A nanobody against the ribonuclease P protein component of Actinomycetota

The site on this target poses a mixed chemical problem. Its strands present small and aliphatic side chains, which offer shallow nonpolar surface, together with backbone groups that can form hydrogen bonds. Arginines lie among and beside them, so a binder has to cover a greasy patch while accommodating positive charge.

The target sequence was: MRRGPITVTWLAGDPAEPPRVAYAIGRRAGGAVVRNRIRRRLRAITREVGAQLRPGAYLFGATAAAASLSYGDLRATVCQALDALHRP

The starting nanobody was: EVQLVESGGGLVQPGGSLRLSCAASGRTDSIEYAGWFRQAPGQEREFVALIRWRGTRADYSDSAKGRFTISRDNAKNTVYLQMNSLKPEDTGVYFCAALVRGGDLEIYWGQGTQVTVSS

Predicted complex (target, then binder):
Amino acid sequence: MRRGPITVTWLAGDPAEPPRVAYAIGRRAGGAVVRNRIRRRLRAITREVGAQLRPGAYLFGATAAAASLSYGDLRATVCQALDALHRP
Amino acid sequence: EVQLVESGGGLVQPGGSLRLSCAASGRTDSIEYAGWFRQAPGQEREFVALIRWRGTRADYSDSAKGRFTISRDNAKNTVYLQMNSLKPEDTGVYFCAALVRGGDLEIYWGQGTQVTVSS
């Protein structure tokens, strides 16, 4: 699933285990400082919305454009991607 | 502390097959999932396949389903991607990934192996 500079993939998992999140921020998204900032913001957002996550693993990816978003815009984008991913 | 080395890429005609290998070393006891991503020129890295490191559950992208098979060799700490019925659209650099347990999952990447499908 893609929404703007964000992609998300969900791999269904054991319902008895909590959902887990991975952050696939490649070198094309920026240097180490930029990539770490994107990762930290995505981690904060996914923890804020964690109750909406389903069992399994979520893989989030980002392009360089993700670094240009405000935190609020990034959060809205993540929420839109999750809604679309799990919409019937 | 996980190192990943890919091999098996190459040039193949449409309809052909390739088998990619990814040897993991280091803190392999911490790996939860291993898998493959690919990146075409000018595109972002995209998910292809993932398998649980200690189990048989695997998931595939829509483009990979039915053509690609991910597998693991326990004795060699190696993950494979068998790619059949290759299309020009499959061309790209294929990266091995290991998703390592921590607070969240952390991703370690290999250096990539080139796959080119052209007539």
């Amino acid at each position: 699933m893609r929404r703007g500079p964000i992609t998300v993939t969900w791999l269904a998992g054991d319902p008895a285990e909590p959902p887990r999140v991975a952050y696939a921020i490649g070198r094309r998204a920026g240097g180490a400082v930029v990539r770490n900032r994107i990762r930290r913001r995505l981690r904060a957002i996914t923890r804020e919305v964690g109750a909406q996550l389903r069992p399994g693993a979520y893989l989030f990816g980002a392009t360089a454009a993700a670094a240009s978003l405000s935190y609020g815009d990034l959060r809205a984008t993540v929420c839109q991607a999750l809604d679309a991913l799990h919409r019937p | 502390e996980v190192q990943l080395v890919e091999s098996g890429g190459g040039l193949v005609q449409p309809g052909g097959s390739l088998r990619l290998s990814c040897a993991a070393s280091g803190r392999t006891d911490s790996i939860e999932y291993a898998g493959w991503f690919r990146q075409a020129p000018g595109q972002e890295r995209e998910f292809v396949a993932l398998i649980r490191w200690r189990g048989t559950r695997a998931d595939y992208s829509d483009s990979a389903k039915g053509r690609f098979t991910i597998s693991r060799d326990n004795a060699k700490n190696t993950v494979y991607l068998q790619m059949n019925s290759l299309k020009p659209e499959d061309t790209g650099v294929y990266f091995c990934a290991a998703l390592v347990r921590g607070g969240d999952l952390e991703i370690y990447w290999g250096q990539g192996t080139q796959v080119t499908v052209s007539s």

Residues are numbered sequentially along each chain, not by an antibody scheme. All structures and effects on binding came from a computational model, and none was measured. Each trial was compared with the reference, the best design up to that point, and every mutation was in the binder.

Trial 1 changed Tyr33 to Asp, Arg57 to Glu and Asp104 to Ser, and scored far below the starting design. Originally, Tyr33 had rested on target Ala57 and Arg57 on target Ala12, while Asp104 in CDR3 lay against target Tyr23 and formed salt bridges with target Arg43 and Arg47. The variant could not be placed reliably. Removing an acid from the arginines while adding acids beside nonpolar surface was plausibly a poor exchange.

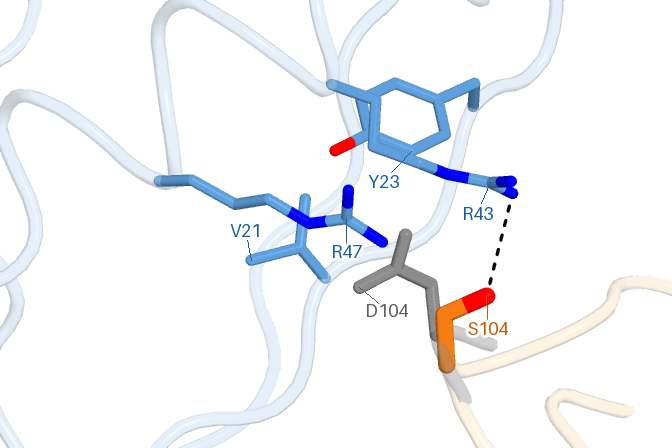
Asp104 to Ser near target Tyr23, Arg43 and Arg47, with the old side chain gray, the new one orange and target residues blue. Here and below, any dashes link polar atoms that lie close in one sampled model; some don't hold up in repeat predictions, and the text doesn't count them.

In trial 2, Asp104 to Val and Ile107 to Leu brought computed binding down. Valine could not reproduce the salt bridges, and leucine branches differently from the isoleucine that had covered target Ala22 and Ala24. With no dependable pose, either explanation remained an inference.

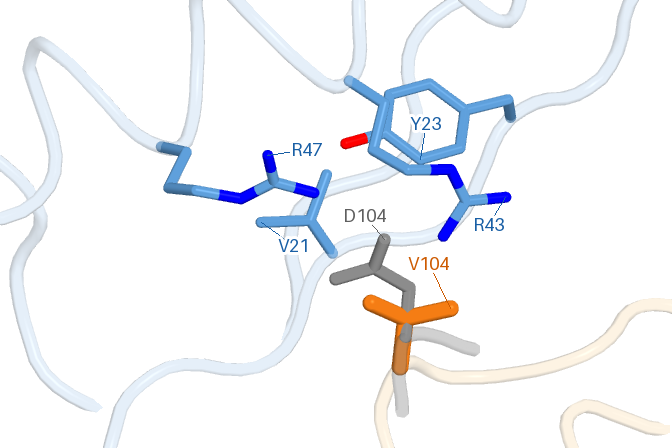
Asp104 to Val beside target Val21, Tyr23, Arg43 and Arg47.

Trial 3 combined Tyr33 to Val with Asp59 to Lys, and computed binding went up sharply. Val33 in CDR1 contacted target Leu11, whereas the tyrosine had met target Ala57. In CDR2, Asp59 had lain against that leucine, while Lys59 hydrogen-bonded to the backbone of target Trp10. A hydrocarbon on the leucine and a long donor reaching the backbone probably suited this strand better. Framework Glu44 also traded target Thr63 for a salt bridge with target Arg28. This design became the reference.

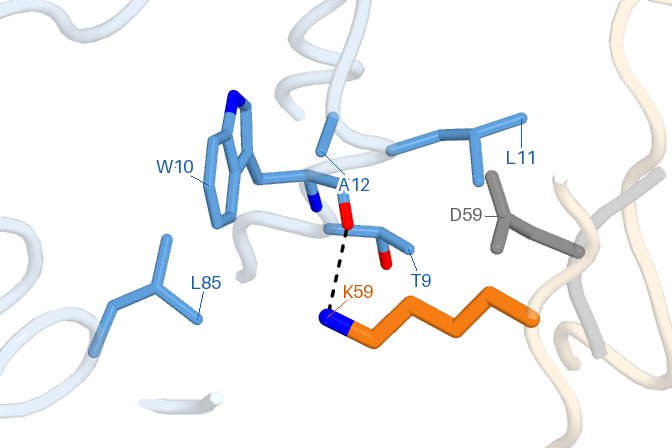
Asp59 to Lys beside target Thr9, Trp10, Leu11 and Ala12.

Glu32 to Leu, Arg52 to Met and Ala58 to Asp, tested in trial 4, scored well below the reference. Leu32 gave up a salt bridge with target Arg20 and only grazed it. Met52 kept the arginine's contact with target Leu11 but not with target Gly13, and Asp58 remained as peripheral as the alanine. The missing ion pair was a likely cost, though it was not isolated.

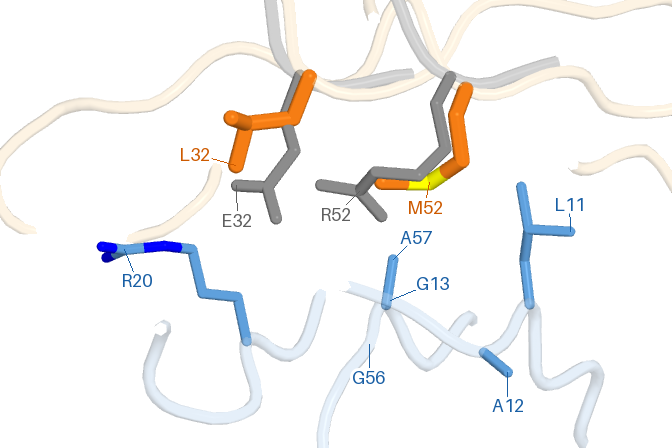
Arg52 to Met and Glu32 to Leu near target Leu11, Gly13 and Arg20.

Computed binding went down in trial 5, which made Lys59 to Asp and Asp104 to Glu. Asp59 lost the bond to target Trp10, as expected of a side chain unable to donate one. Glu104 retained both salt bridges, but neighbouring Leu105 lost its backbone hydrogen bond with target Val21, suggesting that preserving charge did not preserve the loop's alignment.

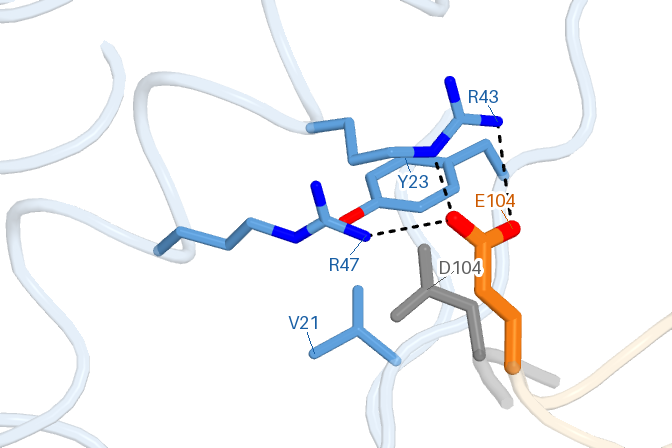
Asp104 to Glu near target Val21, Arg43 and Arg47.

Trial 6 introduced Leu50 to Phe, Ala58 to Thr and Ile107 to Val, and scored above the reference. Leu50 in CDR2 had only brushed the target, whereas the larger Phe50 lay against target Thr9 and Leu59. Thr58 stayed marginal, and Val107 gave up the isoleucine's close fit on target Ala24 and Leu59, although binder Leu99 moved onto the latter. The aromatic ring's wider coverage was the most plausible benefit. All three mutations were carried forward.

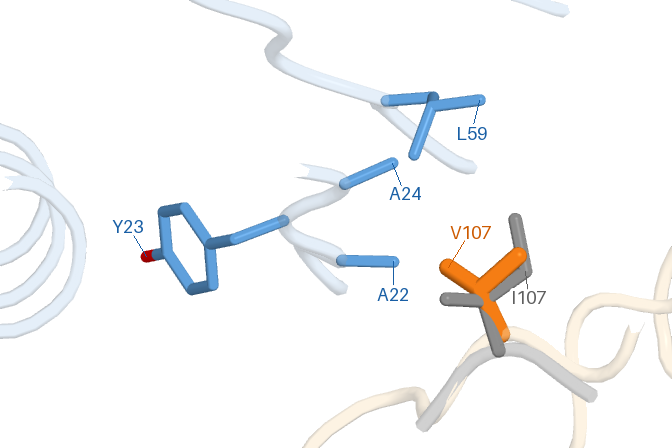
Ile107 to Val beside target Ala22, Tyr23, Ala24 and Leu59.

With Phe50 to Arg, Asp104 to Tyr and Leu105 to Asn, trial 7 fell far below the new reference. Leu105 had spanned target Arg20, Val21, Ala22 and Ala57. The model found no convincing arrangement for the variant, perhaps because two hydrophobic contacts had turned polar while the acid facing the target's arginines disappeared.

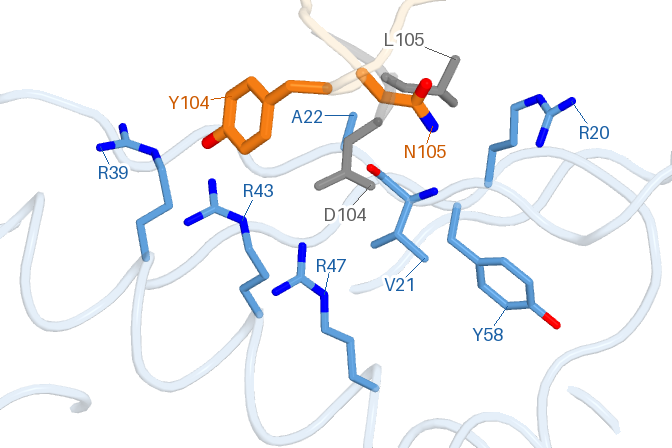
Leu105 to Asn and Asp104 to Tyr, overlaid on the earlier pose near target Val21, Ala22, Arg43 and Arg47.

Trial 8 made Val33 to Met, Leu105 to Gln and Val107 to Leu, and computed binding dropped steeply. Its pose was again uncertain. Glutamine would put an amide on the largely nonpolar patch that Leu105 had covered, and the other mutations added length at target Leu11 and around target Ala22, where it may not have fitted.

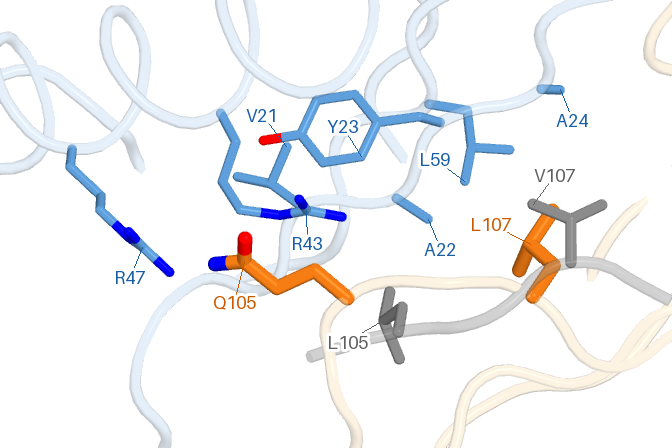
Leu105 to Gln and Val107 to Leu near target Val21, Ala22, Ala24 and Leu59.

In trial 9, Arg52 to Asn, Gly102 to Asn and Glu106 to Asp raised computed binding. Asn52 surrendered the arginine's packing on target Leu11 and Gly13 and its bond to the backbone of target Ala12, and positions 102 and 106 had no stable contact before or after. These local changes did not explain the gain. However, binder Arg57 now reached target Gly13, and Asp104 settled against target Val21 and hydrogen-bonded to its backbone, hinting at an indirect reseating of the loops. The variant became the reference.

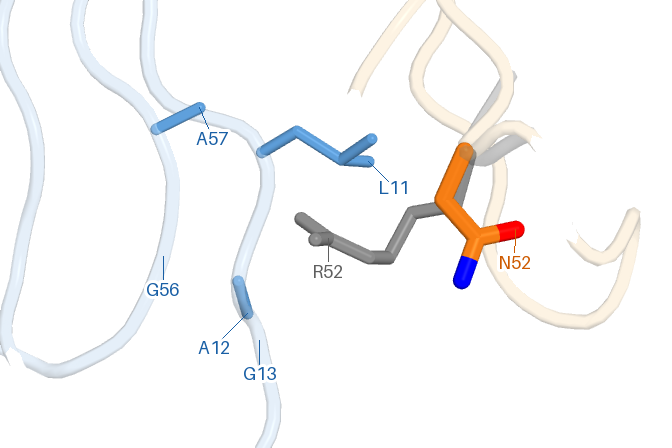
Arg52 to Asn beside target Leu11, Ala12 and Gly13.

Trial 10, comprising Arg57 to Ser, Lys59 to Asp and Asp104 to Glu, scored below it. Arg57 had stretched along target Leu11, Ala12 and Gly13, while serine packed only on the leucine and bonded to the backbone of target Ala12. Asp59 again lost target Trp10, and Glu104 left target Val21 to pair with target Arg43. The new polar contacts apparently did not repay those lost.

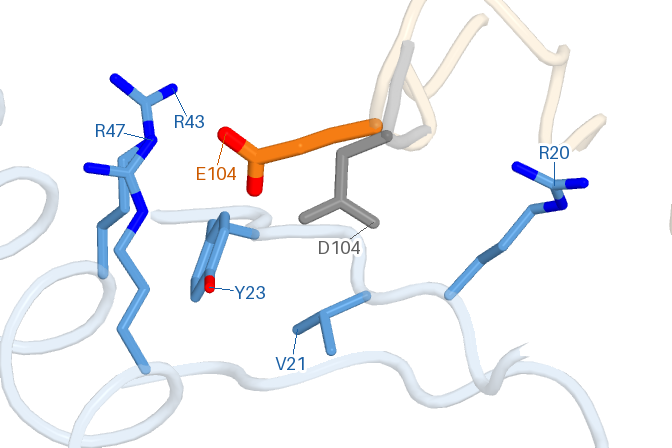
Asp104 to Glu near target Arg20, Val21 and Arg43.

Arg101 to Ile, Leu105 to Arg and Val107 to Thr sent computed binding far down in trial 11. Ile101 still lay on target Arg20, without the former proximity of like charges, and Thr107 gained a bond to the backbone of target Tyr23. Arg105, however, held none of the leucine's contacts, and Asp104 also left target Val21. A cation was probably ill suited to a nonpolar patch bordered by arginine.

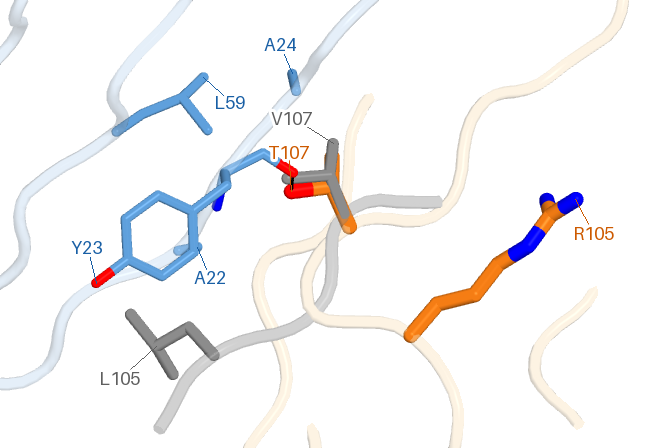
Leu105 to Arg and Val107 to Thr near target Ala22, Tyr23 and Ala24, with the old binder overlaid on the new pose.

Trial 12 tested Ile51 to Tyr, Arg57 to Leu and Val107 to Trp, and scored far below the reference. No trustworthy complex emerged. Two lightly touching residues had become bulky aromatics, and leucine lacked the reach of Arg57 along target Leu11 to Gly13, so crowding and lost coverage were both possible causes.

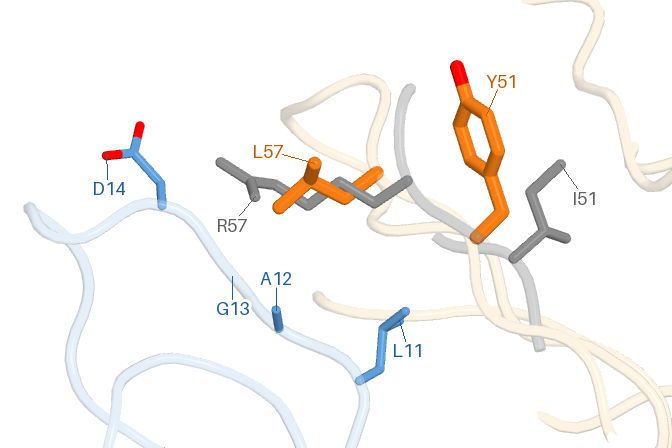
Arg57 to Leu and Ile51 to Tyr near target Leu11, Ala12 and Gly13.

For Glu32 to Ala and Arg57 to Ile, in trial 13, computed binding went down. Ala32 could not pair with target Arg20, and Ile57 retained only target Leu11 from the arginine's former span. Binder Gly103 and Asp104 picked up contacts with target Arg20, but these seemingly did not compensate.

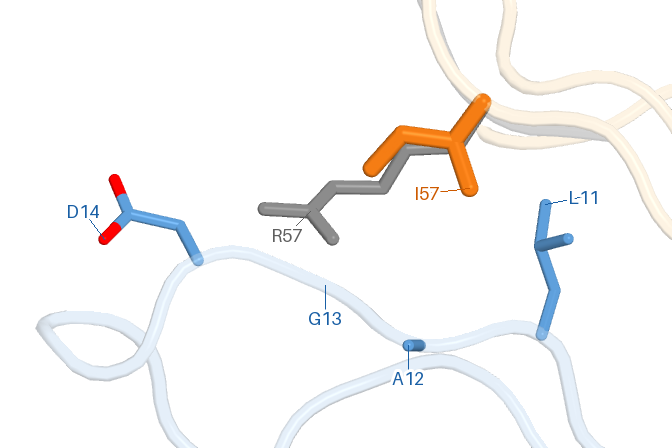
Arg57 to Ile beside target Leu11, Ala12 and Gly13.

Trial 14 paired Ile51 to Trp with Thr58 to Glu and also scored below the reference. Both CDR2 positions merely skirted target Leu11 before and after. The salt bridge from binder Glu32 to target Arg20 nevertheless vanished, suggesting an indirect disturbance that the local contacts did not explain.

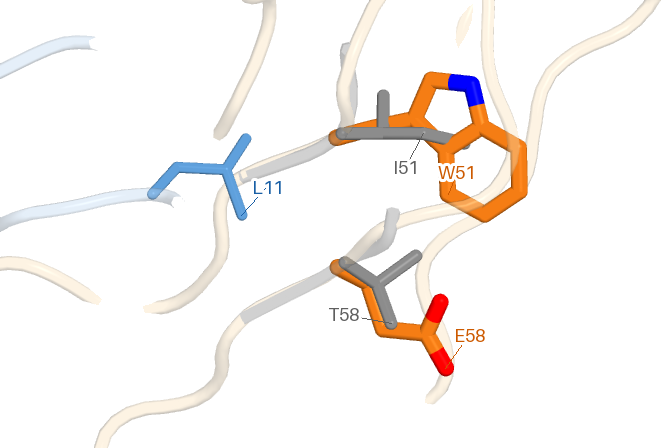
Ile51 to Trp and Thr58 to Glu near target Leu11.

Trial 15 changed Arg101 to Tyr, Gly103 to Asp and Leu105 to Asn, and computed binding went down markedly. Tyr101 extended from target Arg20 over the patch Leu105 had occupied and bonded to the backbone of target Tyr58. Asn105 shifted towards target Tyr23 while still bonding to target Val21, Asp103 only approached target Arg43, and Asp104 lost its hold on target Val21. The rearranged loop, though rich in contacts, seemed a poor substitute for the leucine-centred one.

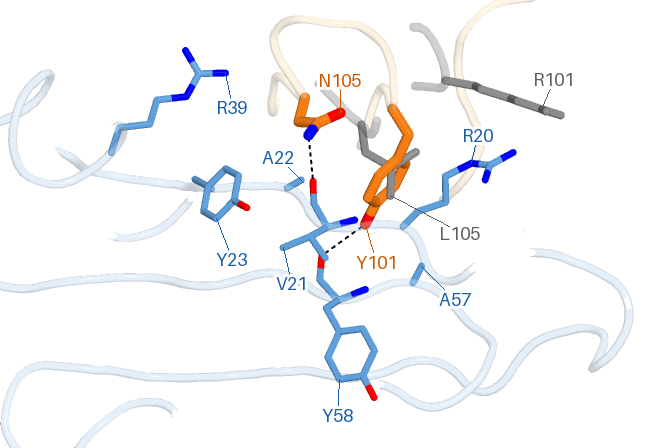
Leu105 to Asn and Arg101 to Tyr near target Arg20, Val21, Ala22 and Tyr58.

Arg57 to Trp, Gly103 to Phe and Asp104 to Leu left trial 16 well below the reference. The binding geometry was unresolved. Added hydrophobic bulk may have obstructed the approach to the strands, and leucine could not supply the side-chain polarity of Asp104 beside target Val21.

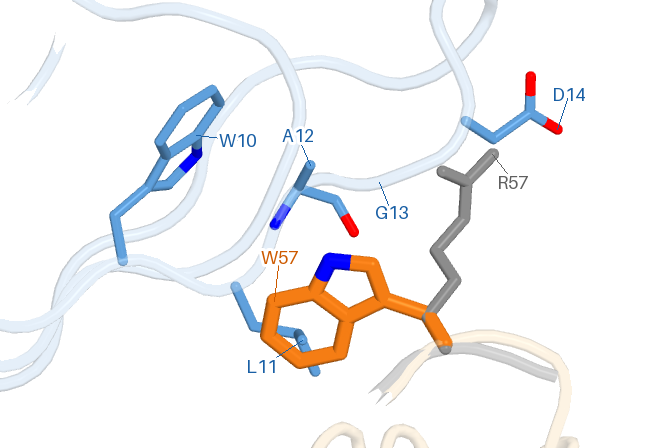
Arg57 to Trp, overlaid on the earlier pose near target Leu11, Ala12 and Gly13.

In trial 17, Glu32 to Ser and Asp104 to Met lowered computed binding. Ser32 no longer engaged target Arg20, and Met104 moved from target Val21 to target Arg43. Leu105 lost both its backbone bond and its contact with target Ala57, consistent with the aspartate helping to position its neighbour.

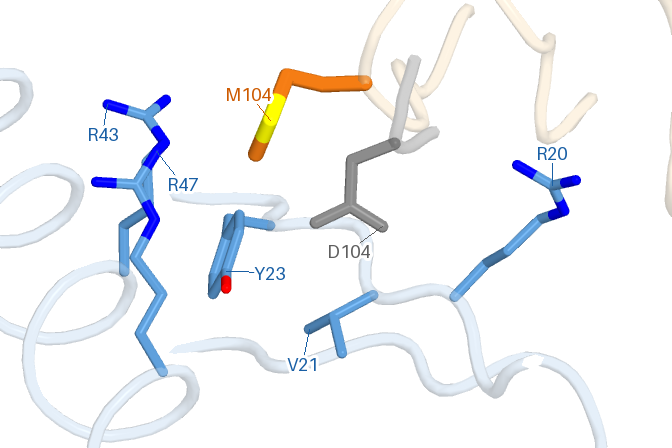
Asp104 to Met near target Val21, Tyr23 and Arg43.

Trial 18 made Ile51 to Phe, Thr58 to Asp and Asp104 to Ala, and scored far below the reference. Positions 51 and 58 stayed at the fringe of target Leu11, while Ala104 made no lasting contact. The Glu32 salt bridge and the Leu105 backbone bond both disappeared, which probably outweighed a new bond from binder Arg57 to the backbone of target Gly13.

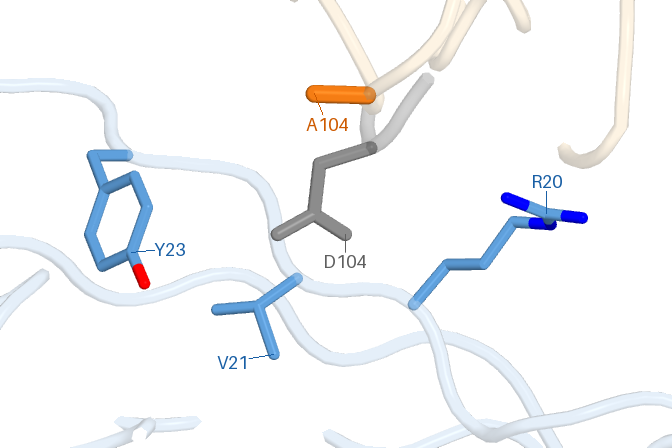
Asp104 to Ala near target Arg20, Val21 and Tyr23.

The best design was therefore that of trial 9, which also carried the mutations of trials 3 and 6. It scored far above the start, with a confidently predicted interface.

Its sequence was: EVQLVESGGGLVQPGGSLRLSCAASGRTDSIEVAGWFRQAPGQEREFVAFINWRGTRTKYSDSAKGRFTISRDNAKNTVYLQMNSLKPEDTGVYFCAALVRNGDLDVYWGQGTQVTVSS

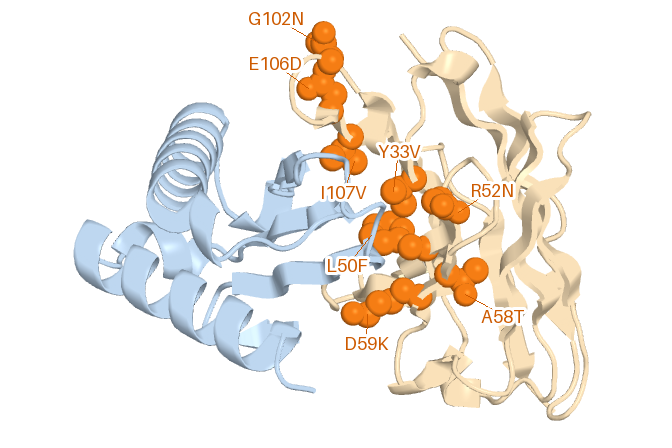
The final complex, with the target pale blue, the binder pale orange and side chains differing from the start as orange spheres.

Because mutations were always combined, preferences at individual positions remained inferences. The predictions favored a nonpolar core, with binder Leu105 covering target Arg20 to Ala22 and Ala57 and pairing backbones with target Val21. Compact Val33 met target Leu11, and aromatic Phe50 bridged target Thr9, Leu11 and Leu59, supported by framework Phe37 and Phe47 and by Leu99. Around this core they favored a short acid at binder position 104, glutamates at 32 and 44 facing target Arg20 and Arg28, and long basic residues, Arg57 and Lys59, along the target segment from Trp10 to Gly13.

The changes to avoid, on these predictions, were polar or charged residues at binder position 105, any tested replacement of Asp104, Glu32 or Arg57, aromatics at 51 and acids at 58 or 59. Despite the target's many arginines, the model favored negative charge at particular positions rather than throughout the binder.